The target was a YxeA family protein from the Bacillus cereus group, possibly one domain of it, and the binder was a nanobody.

Target: MYYVQITTDAKIKSGVSKEGNKYTEYNYELQGFDENGNEKTVKFNGFKELRKEAFLRVFHSDKKGVTAWEEVKKDELPGKVKEKLDVK

Starting nanobody: QVQLVETGGGLVQAGGSLRLSCAASGSTSDINFMGWFRQAPGKEREFVATILLINGRTYYADSVKGRFTISRDNGKNMVYLQMHSLKPEDTAIYYCAANEYGGPDEPVPFDYWGQGTQVTVSS

The site lay mostly on the target's strands, taking in Tyr23, Asn45, Arg57, Phe59 and much of the stretch from Lys64 to Glu71, with Phe47 and Lys48 on a loop and Glu76 in a helix. Numbering is sequential along each chain, not by antibody convention. All structures and outcomes here were computed rather than measured.

## Trial 1: N55A and R57K

With these CDR2 swaps, the modelled interaction got weaker than in the starting design. Binder Asn55 had hydrogen-bonded to target Glu70, and binder Arg57 had formed salt bridges with Glu70 and Glu76. No reliable placement emerged, but alanine cannot make that hydrogen bond, and lysine may bridge acids less well than arginine.

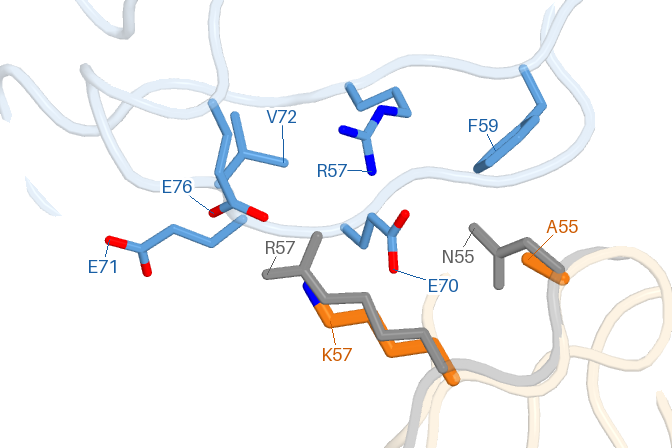
R57K and N55A near target Glu70 and Glu76, with old side chains gray, new ones orange and target residues blue. The close-ups each come from a single predicted structure, whose polar contacts are dashed; the text counts only contacts that most of the models share.

## Trial 2: Y101N and E106V

This CDR3 pair scored far below the start. Binder Tyr101 had hydrogen-bonded to target Asn45 and packed against Val66, Thr67 and Trp69, while binder Glu106 lay against Phe47 and Lys48. The variant's position was uncertain, though both shorter side chains probably gave up packing.

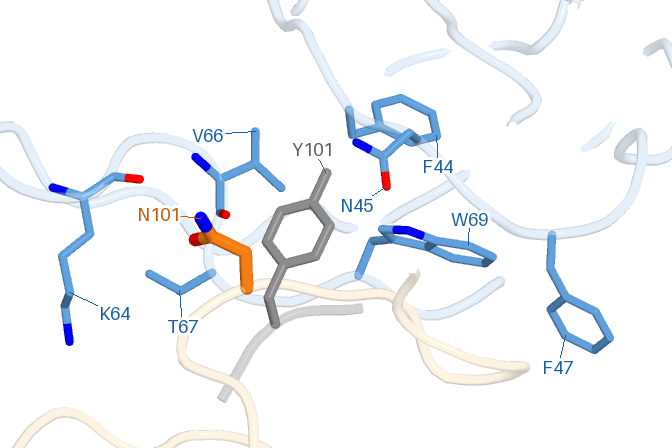
Y101N near target Asn45, Val66, Thr67 and Trp69.

## Trial 3: L52H and Y59T

The modelled interface deteriorated sharply with these swaps, leaving no trustworthy complex. Binder Leu52 had rested on target Phe59, and binder Tyr59 had packed against and hydrogen-bonded to Glu70. Polar histidine may suit that phenylalanine poorly, but the swaps' effects could not be separated.

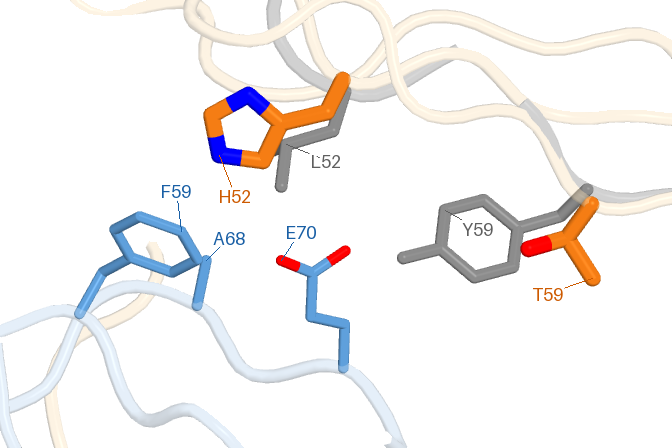
L52H and Y59T, overlaid on the earlier pose, near target Phe59 and Glu70.

## Trial 4: D30H and R57Q

Together these were predicted to be harmful. Binder Asp30, in CDR1, had paired with target Lys64, and binder Arg57 with Glu70 and Glu76. The docking became uncertain, plausibly because both swaps removed a complementary charge.

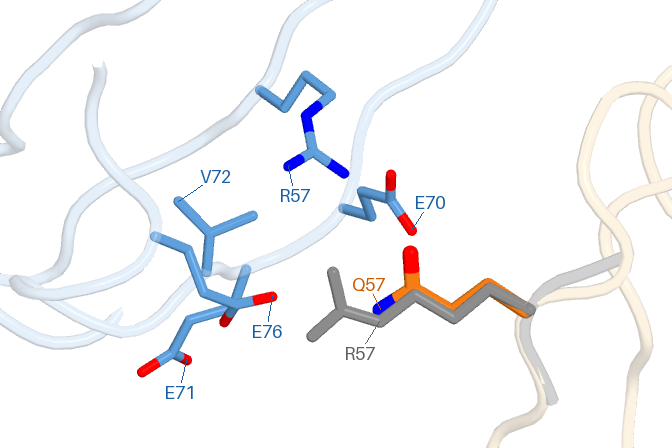
R57Q, overlaid on the earlier pose, near target Glu70 and Glu76.

## Trial 5: P109A

This CDR3 swap scored above the start and became the best design so far. Alanine packed on target Phe47 as proline had. Binder Glu106 gained a salt bridge with Lys48, while binder Tyr101 lost a hydrogen bond to Asn45. Removing proline's constraint may have let the loop settle differently.

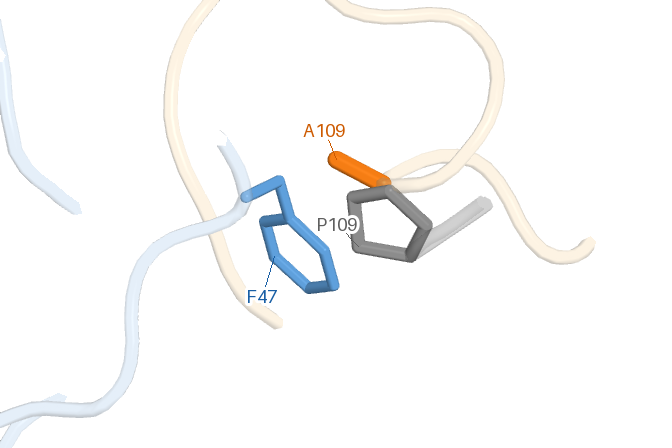
P109A beside target Phe47.

## Trial 6: N55R and Y59F

These swaps were predicted to be harmless, but brought no gain and were not kept. Both binder positions lost their hydrogen bonds to target Glu70, though the phenylalanine still packed there. Binder Arg55 sat near the like-charged target Arg57 and packed on target Phe59, which binder Ile54 left. The new packing may have offset the losses.

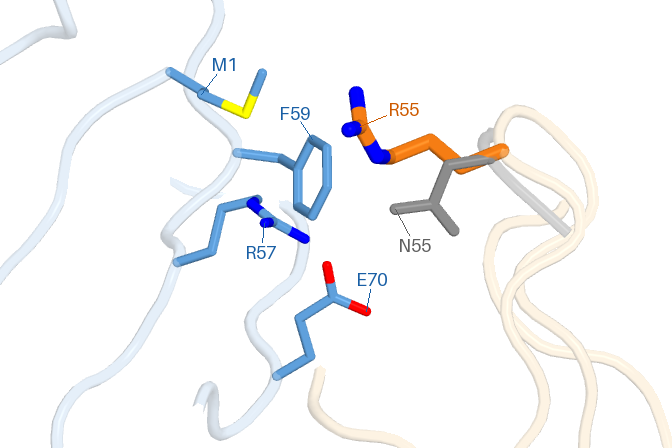
N55R near target Arg57, Phe59 and Glu70.

## Trial 7: G103S

The modelled interaction got much weaker with this swap, and the nanobody could not be placed reliably. Binder Gly103 had only grazed target Trp69, so lost contacts do not explain it. The loop may need a backbone shape that favors glycine.

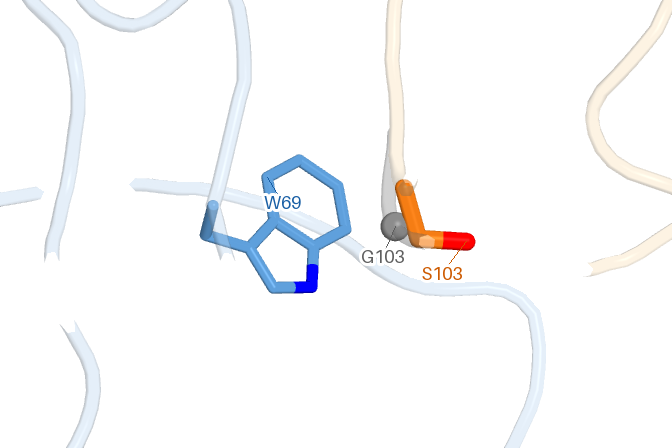
G103S beside target Trp69.

## Trial 8: F33Y and V108L

The modelled interface improved greatly, and both swaps were carried forward. Binder Phe33 had merely brushed the target, whereas tyrosine hydrogen-bonded to the backbone of Trp69. Binder Leu108 reached Tyr23 as well as Phe47, valine's partner. Binder Tyr101 regained its bond to Asn45 but left Phe47, and binder Glu106 lost its salt bridge. The added hydroxyl and longer side chain could each have contributed.

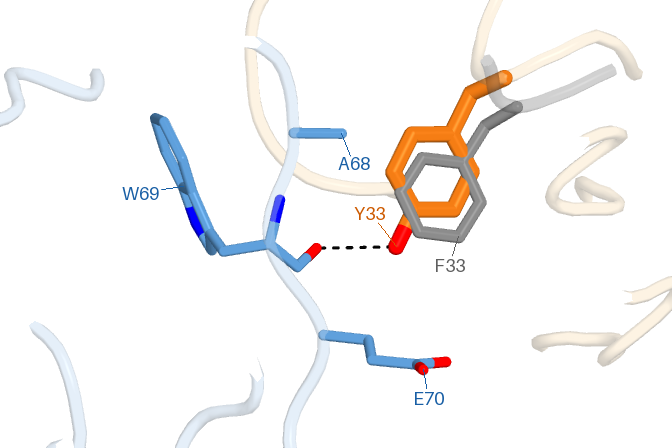
F33Y near target Ala68, Trp69 and Glu70.

## Trial 9: Y59R and Y101F

This variant scored far below the best design so far. Binder Arg59 lost tyrosine's contacts with target Glu70 and sat near the like-charged Lys48. Binder Phe101, lacking a hydroxyl, made no hydrogen bonds to Asn45 and packed on Lys64 and Thr67. Binder Asn32 and Gly102 also lost backbone bonds to Thr67 and Trp69, respectively, suggesting a wider shift.

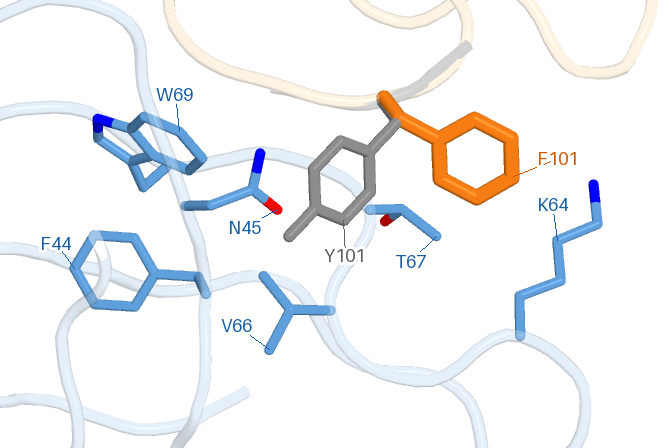
Y101F near target Asn45, Lys64, Thr67 and Trp69.

## Trial 10: E106D

Alone, this swap was predicted to be very harmful. Binder Glu106 had packed along target Phe47 and Lys48, and the aspartate variant found no dependable pose. Since the charge was unchanged, glutamate's extra length probably mattered.

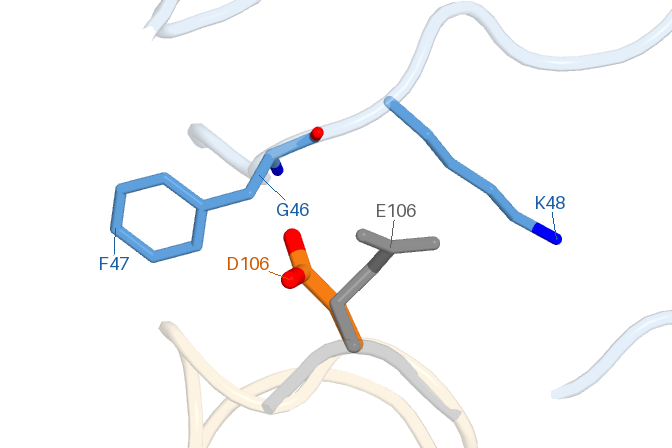
E106D, overlaid on the earlier pose, near target Phe47 and Lys48.

## Trial 11: Y59F and G102F

With this pair the modelled interface deteriorated badly, and its geometry was left in doubt. Binder Gly102 had made backbone-to-backbone hydrogen bonds with target Thr67 and Trp69, where a ring might not fit. Y59F removed the hydroxyl bonded to Glu70, but had been tolerated in trial 6, making G102F the likelier cause.

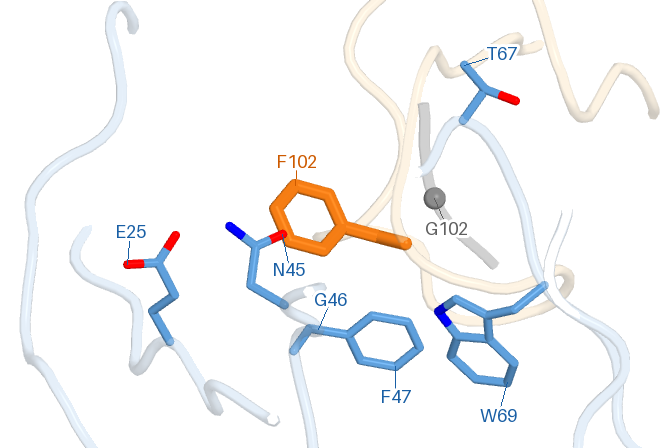
G102F near target Asn45, Phe47, Thr67 and Trp69.

## Trial 12: Y33V and Y101T

These swaps made the modelled interaction far weaker. Binder Tyr33 had bonded to the backbone of target Trp69, and binder Tyr101 had spanned Asn45, Val66, Thr67 and Trp69. No convincing complex emerged, and short, branched side chains presumably could not reach as far.

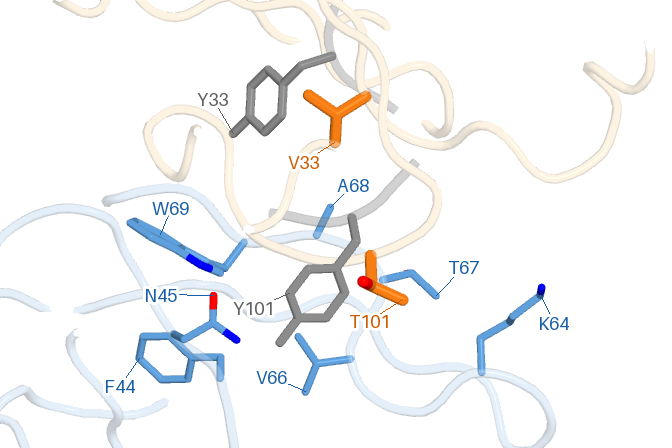
Y101T and Y33V near target Asn45, Thr67 and Trp69.

## Trial 13: L52K and L108W

The result scored well below the best design so far, a large drop with no settled placement. Binder Leu52 had packed on target Phe59, and binder Leu108 on Tyr23 and Phe47. Lysine may have brought charge to a nonpolar contact, and tryptophan may have been too bulky.

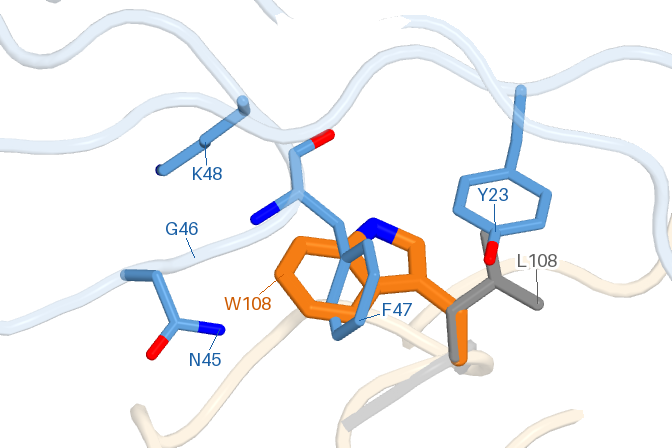
L108W, overlaid on the earlier pose, near target Tyr23 and Phe47.

## Trial 14: G102P and D105E

This combination was predicted to be strongly harmful, and its binding mode was unclear. Proline lacks the amide hydrogen available to binder Gly102 for pairing with the target backbone at Thr67 and Trp69. Lengthening binder Asp105 might also have disturbed its salt bridge with Lys48.

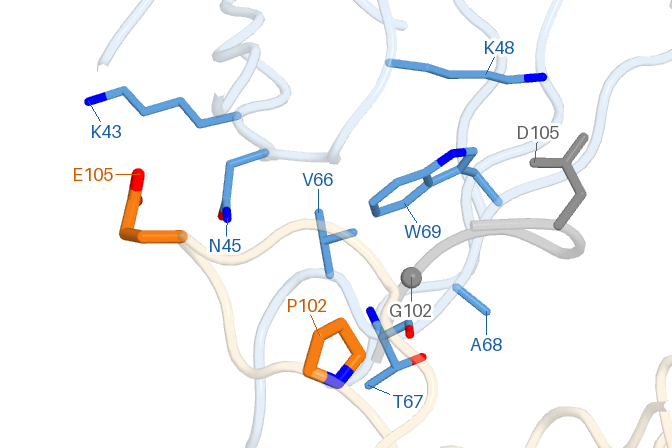
G102P and D105E, overlaid on the earlier pose, near target Lys48, Thr67 and Trp69.

## Trial 15: N32S and Y59V

The modelled interaction got stronger, and both swaps were kept. Binder Ser32 retained asparagine's hydrogen bond to the backbone of target Thr67 but lost its packing on Ala68. Binder Val59 gave up tyrosine's hold on Glu70 and made no consistent contact. These losses do not explain the gain, but they suggest Tyr59 was dispensable.

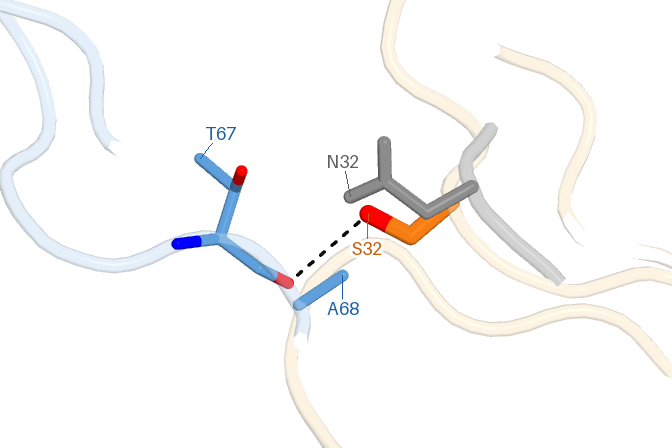
N32S near target Thr67 and Ala68.

## Trial 16: G102R

The modelled interface deteriorated steeply with this swap, and no credible pose remained. It isolated binder Gly102, whose backbone had paired with target Thr67 and Trp69. As with phenylalanine and proline, the likely problem was too little room or too little backbone freedom.

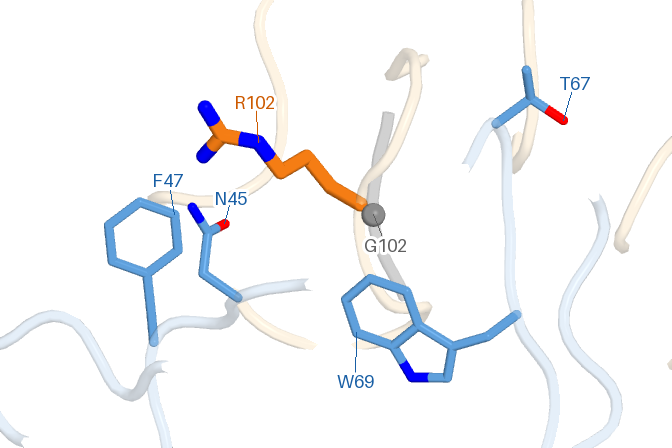
G102R near target Asn45, Phe47, Thr67 and Trp69.

## The resulting design

The best design came from trial 15 and carried N32S, F33Y, Y59V, V108L and P109A. It scored far above the start, with a confidently predicted interface.

Final nanobody: QVQLVETGGGLVQAGGSLRLSCAASGSTSDISYMGWFRQAPGKEREFVATILLINGRTVYADSVKGRFTISRDNGKNMVYLQMHSLKPEDTAIYYCAANEYGGPDEPLAFDYWGQGTQVTVSS

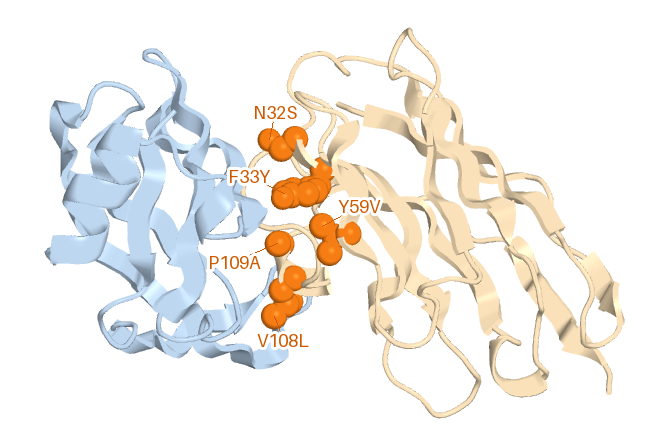
The final complex, with the target pale blue, the binder pale orange and side chains that differ from the start as orange spheres.

The predictions favored a binder that hydrogen-bonded to the target's backbone at Thr67 and Trp69 through Ser32, Tyr33 and Gly102, with Tyr101 bonding to Asn45 and packing alongside. Leucines at binder positions 52 and 108 suited the target's aromatic patches, Phe59 and Tyr23 with Phe47, and alanine was preferred to proline at 109. Binder Asp30, Arg57 and Asp105 met opposite charges on Lys64, Glu70 with Glu76, and Lys48, though none was tested alone. Position 59 needed no steady contact.

The clearest changes to avoid were replacing the binder's Gly102 or Gly103 and shortening its Glu106. Paired swaps also argued, less directly, against replacing Tyr101, putting polar residues at 52 or adding tryptophan's bulk at 108.